Fitting a nanobody to the helical face of a Methylococcales toxin

A surface that mixes grease with charge poses an awkward problem: a binder has to cover the hydrophobic parts without leaving nearby acids cut off from water and from partners. This site on a toxin from Methylococcales is such a surface, a mostly helical face where valine, leucine and aromatic rings lie among aspartates and glutamates.

The target sequence is: MQIKKTVLADEDLVDIYLYGSQNFGQSQAERYFAEINQAFSFLAVNPWVANERPEFVPPARIHPHGKHLIVYTVEDDFLLIVRVLHQRMDIKQHI

The starting nanobody is: DVQLVESGGGLVQPGGSLRLSCAASESIYGISVLAWYRQGPGEQRELVAVILSDSPAKYADSVKGRFTISRDNAKNMVYLLMSNLRPEDTAVYYCNRFVDDPWGQGTQVTVSS

A model of the two together, with the target as the first chain:
Amino acid sequence: MQIKKTVLADEDLVDIYLYGSQNFGQSQAERYFAEINQAFSFLAVNPWVANERPEFVPPARIHPHGKHLIVYTVEDDFLLIVRVLHQRMDIKQHI
Amino acid sequence: DVQLVESGGGLVQPGGSLRLSCAASESIYGISVLAWYRQGPGEQRELVAVILSDSPAKYADSVKGRFTISRDNAKNMVYLLMSNLRPEDTAVYYCNRFVDDPWGQGTQVTVSS
Repeated sequence: MQIKKTVLADEDLVDIYLYGSQNFGQSQAERYFAEINQAFSFLAVNPWVANERPEFVPPARIHPHGKHLIVYTVEDDFLLIVRVLHQRMDIKQHI
Repeated sequence: DVQLVESGGGLVQPGGSLRLSCAASESIYGISVLAWYRQGPGEQRELVAVILSDSPAKYADSVKGRFTISRDNAKNMVYLLMSNLRPEDTAVYYCNRFVDDPWGQGTQVTVSS
């Protein structure tokens, strides 16, 4: 399944990378970013591993990785990464 | 995928300016994130500036206020305007999509009095 990202998801990833690079060093930021991309690939193969959350419009699925939550939807021919939010954020306020 | 080739580096005095160019082998219109990185002598490669399709550019703290990233989708170009250069800005500069692609040869910037 092909992976696509929203503009906001790309911005989330840039923010995660910059924060990690500045606070934990470039090598750790790159490793964590690689782990997130591996999680995207896992979800592209196993998109149904998380249940739809009907409290969102449109309904979305949430997969945790590290300190972040991957918010995604399954489209006809692709997986859409909607957001990548810190685990302490209120998801409804940021979707 | 898209090949990105950096150019415009050189020797410059402290306080000087340079404009780096990044030429893409095909259209960058659909690429949502484009970035400049740098790697100084004996250092790890670091993210310097990022341009997003619909959001303000983002910068590492060390270059904020001095560097400006831009893109020209019609010419398939990404630029880095560097101003008020310092010796610590000496590095090989790389243009890439955000983290995932193979690195090009880069372009050397040397800031020395």

Numbering runs sequentially along each chain and follows no antibody scheme. Every structure and binding effect described here is computed, not measured. Each trial is compared with the reference, the best design so far.

Trial 1 makes Phe98Ile and Asp100Ile in the binder's CDR3 loop. Phe98 rests against the target's Leu13, Val14, Tyr17 and Phe33, while Asp100 has no lasting contact. The predicted effect is strongly negative, and no reliable bound arrangement emerges. Losing the ring is a likely cause, though the two edits cannot be separated.

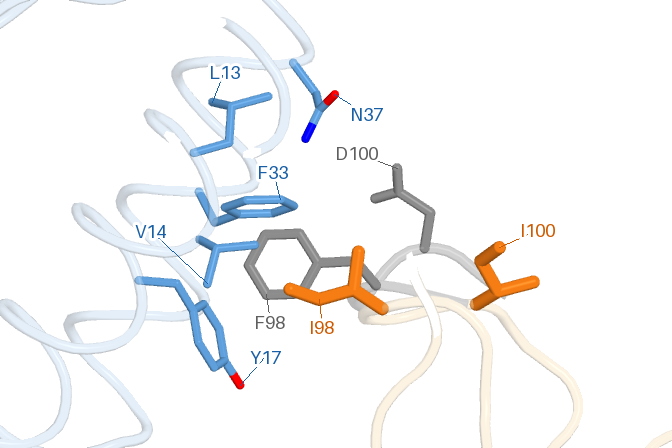
Phe98Ile and Asp100Ile near target Leu13, Val14, Tyr17 and Phe33, with old side chains gray, new ones orange and target residues blue. Here and below, any dashes link polar atoms that lie close in one sampled model; the discussion ignores those that don't recur across predictions.

Trial 2 makes Leu52Phe in CDR2, where the leucine lies against the target's Asp10 and Glu11. This is expected to help, and the variant becomes the reference. The ring touches Glu11 and target Val14, and covering that hydrophobic valine probably outweighs a contact lost between binder Lys58 and target Leu18.

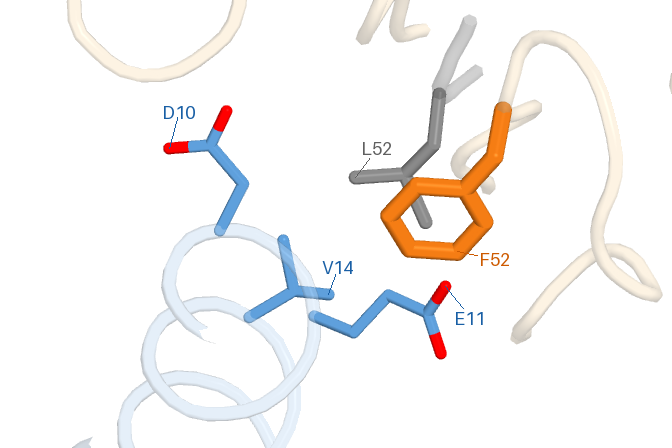
Leu52Phe beside target Asp10, Glu11 and Val14.

Trial 3 combines Val50Tyr, Phe52His and Tyr59Trp in CDR2. Val50 touches target Val14, Phe52 covers Glu11 and Val14, and Tyr59 grazes Leu18. The set is predicted to be very harmful. The variant cannot be placed reliably on the target, so crowding around Val14 is only a guess.

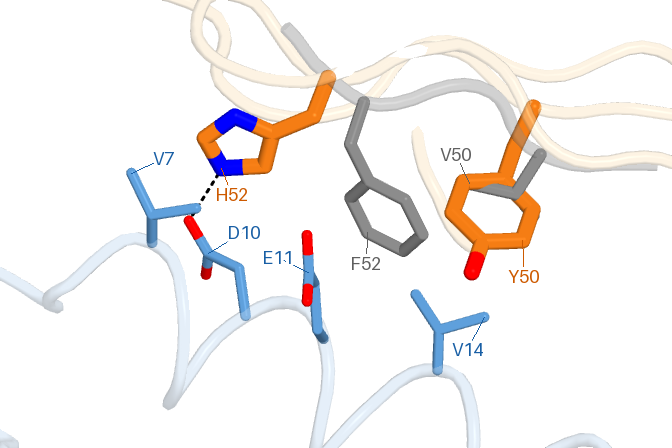
Phe52His and Val50Tyr with target Val7, Asp10, Glu11 and Val14.

Trial 4 makes Val50Ala and Ser53Arg in CDR2 and Val99Met in CDR3. The two valines touch target Val14 and Phe33 respectively, and Ser53 has no regular partner. The predicted effect is positive, and all three edits are kept. Ala50 still meets Val14, Arg53 brushes target Val7, and Met99 spans Tyr17 and Phe33. Binder Asp61 also gains a hydrogen bond to target Gln22. Methionine's reach may suit the two rings, but no edit can take sole credit.

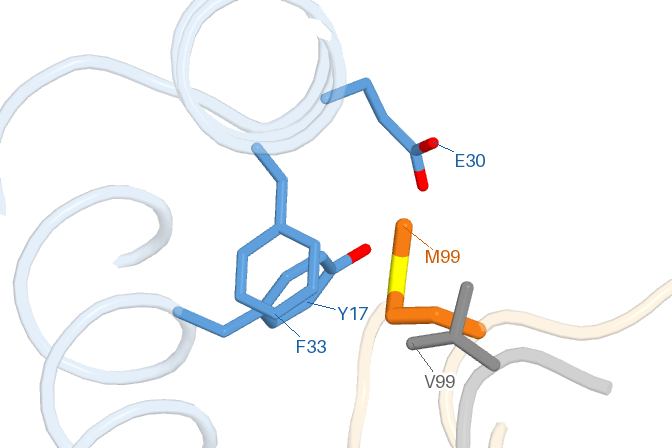
Val99Met beside target Tyr17, Glu30 and Phe33.

Trial 5, Phe52Tyr, adds a hydroxyl to the ring covering target Glu11 and Val14. It is expected to hurt badly. Tyrosine touches the same residues, so the contacts do not explain the result; perhaps the hydroxyl gives up water without finding a partner.

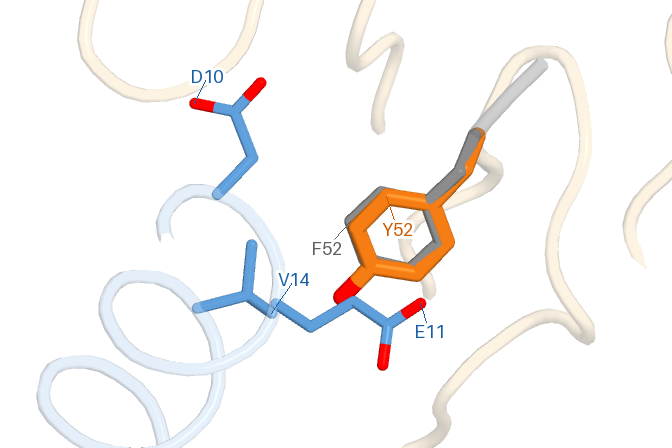
Phe52Tyr with target Asp10, Glu11 and Val14.

Trial 6 replaces the same ring over Glu11 and Val14 through Phe52Pro. The predicted effect is negative. Proline keeps Glu11 but loses Val14, which suggests that reaching the valine is part of phenylalanine's value.

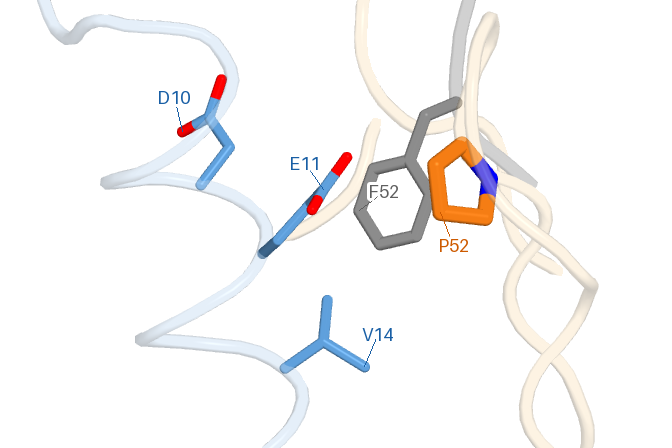
Phe52Pro with target Asp10, Glu11 and Val14.

Trial 7 makes Val33Ile in CDR1, along with Tyr59Asp and Phe98Leu. Val33 touches target Asp10, Tyr59 grazes Leu18, and Phe98 sits among Leu13, Val14, Tyr17 and Phe33. Together the edits are predicted to be very harmful. Ile33 adds a contact with Val14, but Leu98 misses Tyr17 and binder Lys58 leaves Val14. The missing ring or the extra acid near an acidic face could be responsible.

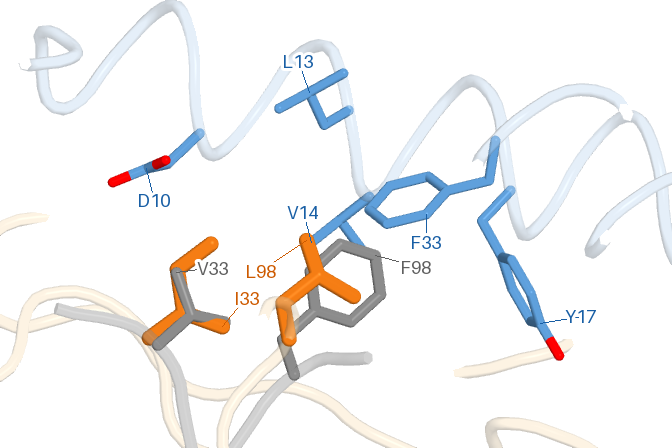
Phe98Leu and Val33Ile among target Asp10, Leu13, Val14, Tyr17 and Phe33.

Trial 8 makes Pro56Ser in CDR2, where the proline has no consistent contact. The edit is predicted to be helpful and joins the reference. Ser56 forms a hydrogen bond to target Glu11, and binder Met99 reaches target Glu30. These gains apparently outweigh the costs: the binder's Ser32 and Ser55 lose hydrogen bonds to Asp10 and Glu11, and its Asp54 comes close to the similarly charged Glu11.

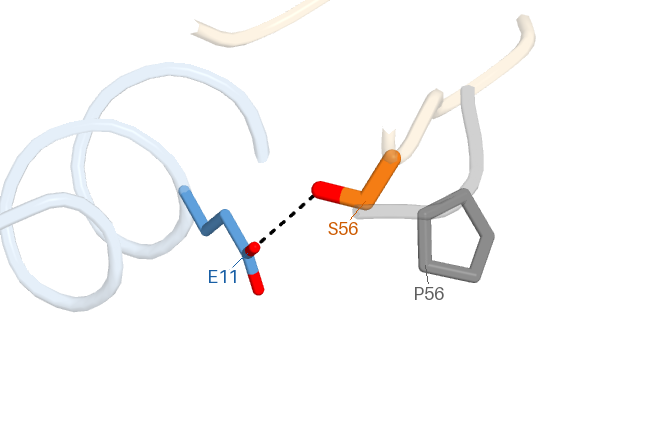
Pro56Ser beside target Glu11.

Trial 9, Ala50Phe, enlarges the small side chain facing target Val14. The predicted effect is strongly negative. Phe50 touches Val14 and Leu18, but the binder's framework residues Leu47 and Gln44 lose their contacts with target Leu18 and Gln26. The ring seems to make room for itself at its neighbors' expense.

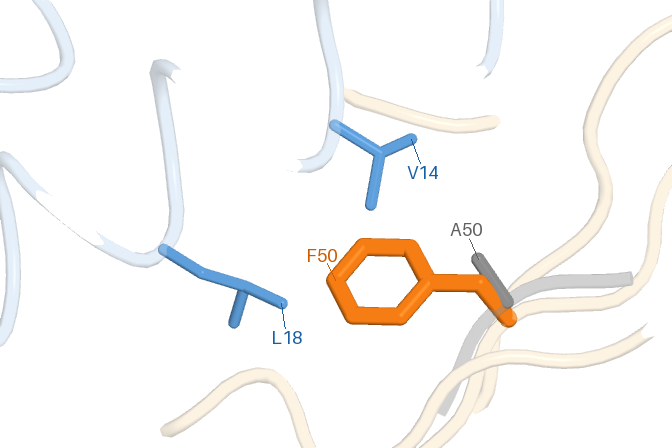
Ala50Phe with target Val14 and Leu18.

Trial 10 makes Ala50Val, Arg53Ile and Met99Val. In the reference, Ala50 meets target Val14, Arg53 has no stable partner, and Met99 touches Tyr17, Glu30 and Phe33. The combination is expected to hurt. Val50 keeps Val14, Ile53 skims Val7, and Val99 loses Glu30. Binder Ser56 loses its bond to Glu11, while Ser32 regains one to Asp10. Shorter reach at position 99 is one plausible contributor.

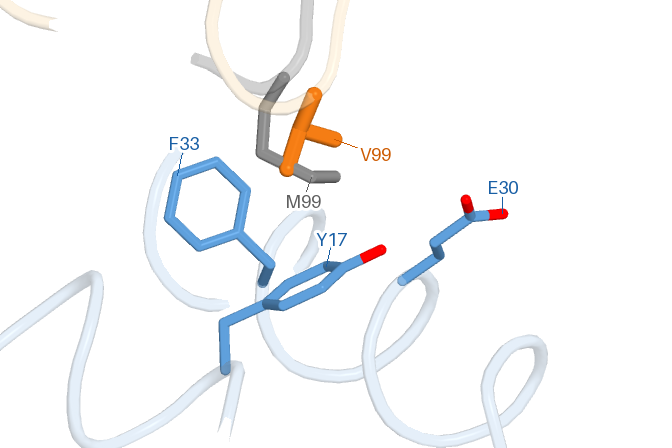
Met99Val beside target Tyr17, Glu30 and Phe33.

Trial 11 pairs Ala50Met with Met99Asn, changing the residues that face target Val14 and the Tyr17, Glu30 and Phe33 group. The pair is predicted to be very harmful, leaving no trustworthy model of the complex. Bulk at position 50 and a polar amide against aromatic rings are both reasonable suspects.

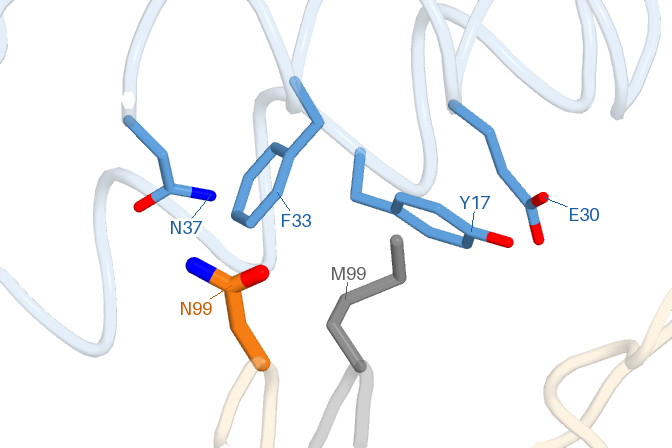
Met99Asn with target Tyr17, Glu30, Phe33 and Asn37.

Trial 12 makes Phe98Val alone, at the ring touching target Leu13, Val14, Tyr17 and Phe33. Its predicted effect is negative. Valine retains only Leu13 and Phe33, and the nanobody shifts, with Gln44 replacing Arg45 in a backbone hydrogen bond to target Gln26. The ring probably helps seat the binder by bridging the patch.

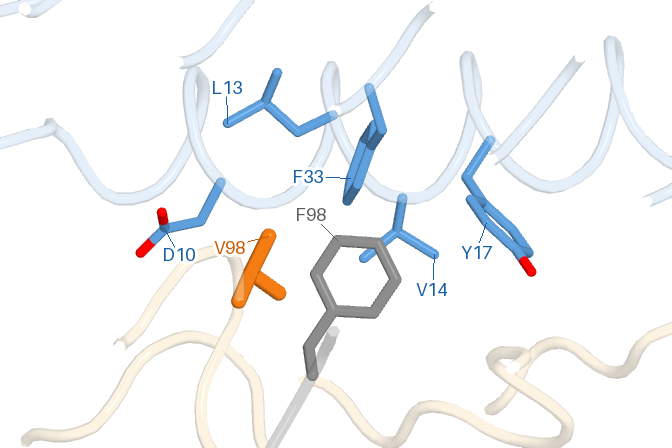
Phe98Val among target Asp10, Leu13, Val14, Tyr17 and Phe33.

Trial 13 makes Ser32Pro and Val33Ile in CDR1. Ser32 now only grazes target Asp10, while Val33 rests against it. The pair is expected to help, and both edits carry forward. Pro32 stays marginal and Ile33 extends to Val14, although binder Phe98 loses Leu13. Better coverage of Val14 is a likely reason, but this trial does not isolate it.

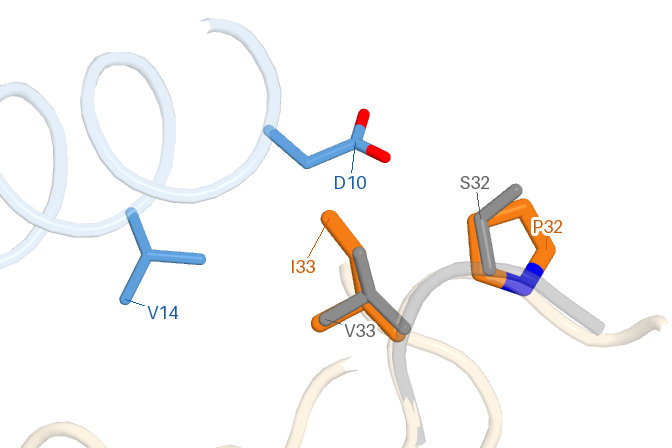
Val33Ile and Ser32Pro beside target Asp10 and Val14.

Trial 14 combines Pro32Phe and Ser56Asp. Pro32 lightly touches target Asp10, and Ser56 is hydrogen bonded to Glu11. The predicted effect is strongly negative. Phe32 adds little contact, while Asp56 puts a negative charge beside Glu11. Binder Arg53 also loses the contacts it has by now formed with target Lys5, Val7 and Asp10. Repulsion is a likely factor, though the new ring may share the blame.

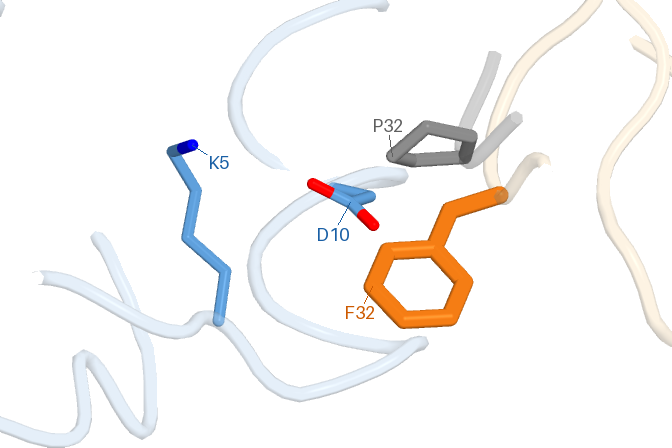
Pro32Phe with target Lys5 and Asp10.

Trial 15 makes Ala50Asp, Phe98Val and Met99Ile, at residues that together cover target Val14, Tyr17, Glu30 and Phe33. These edits are expected to hurt severely, and no dependable binding mode appears. Placing a charge against Val14 probably compounds the loss of the ring.

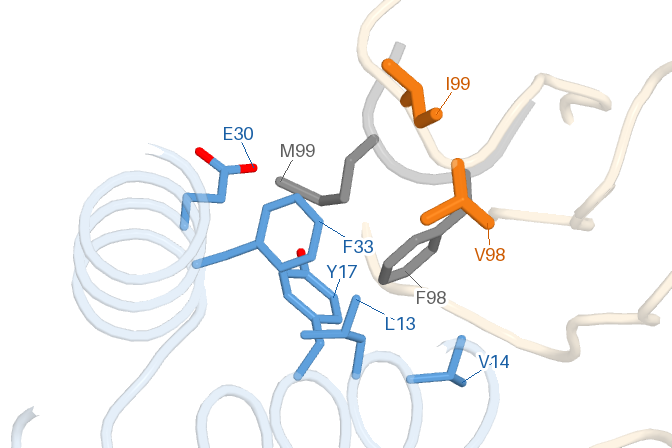
Met99Ile and Phe98Val, laid onto the earlier design's pose, with target Leu13, Val14, Tyr17, Glu30 and Phe33.

Trial 16 makes Pro32Ala, where the proline just brushes target Asp10. The edit is predicted to be harmless but brings no clear gain, so the reference stands. Alanine makes the same faint contact, suggesting that proline's rigidity matters little here.

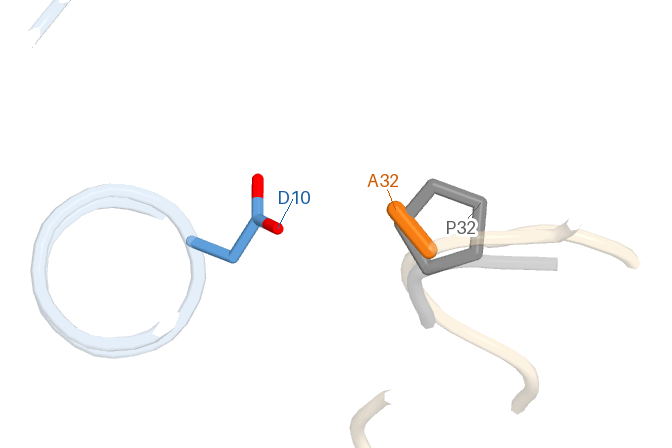
Pro32Ala beside target Asp10.

The best design overall comes from trial 13 and carries Ser32Pro, Val33Ile, Val50Ala, Leu52Phe, Ser53Arg, Pro56Ser and Val99Met. Their combined predicted effect is strongly positive relative to the start, and the interface is modelled with confidence.

Its sequence is: DVQLVESGGGLVQPGGSLRLSCAASESIYGIPILAWYRQGPGEQRELVAAIFRDSSAKYADSVKGRFTISRDNAKNMVYLLMSNLRPEDTAVYYCNRFMDDPWGQGTQVTVSS

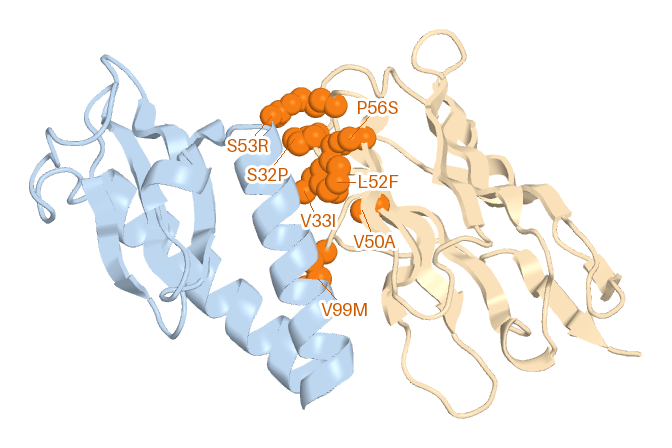
The whole final complex, with the target pale blue, the binder pale orange and side chains that differ from the start as orange spheres.

The predictions favor a binder that closely covers the target's Val14, Tyr17 and Phe33. The binder's Ile33, Ala50, Phe52 and Phe98 surround the valine, while Phe98 and the long, flexible Met99 meet the aromatic rings. Position 50 does best small and nonpolar, and phenylalanine is the best residue tried at both 52 and 98. The framework contributes too, with Leu47 against target Tyr17 and Leu18, and Gln44 and Arg45 at target Gln26.

Around that core, the favored design meets acids with positive charges and hydrogen bond donors: binder Arg53 pairs with target Asp10, Lys58 with Asp15, and Ser56 with Glu11. The predictions argue against a bulky residue at 50, tyrosine or proline at 52, and a smaller aliphatic side chain at 98. Less certainly, because those edits come in combinations, they also argue against a short or polar residue at 99 and against new acids facing this already acidic surface.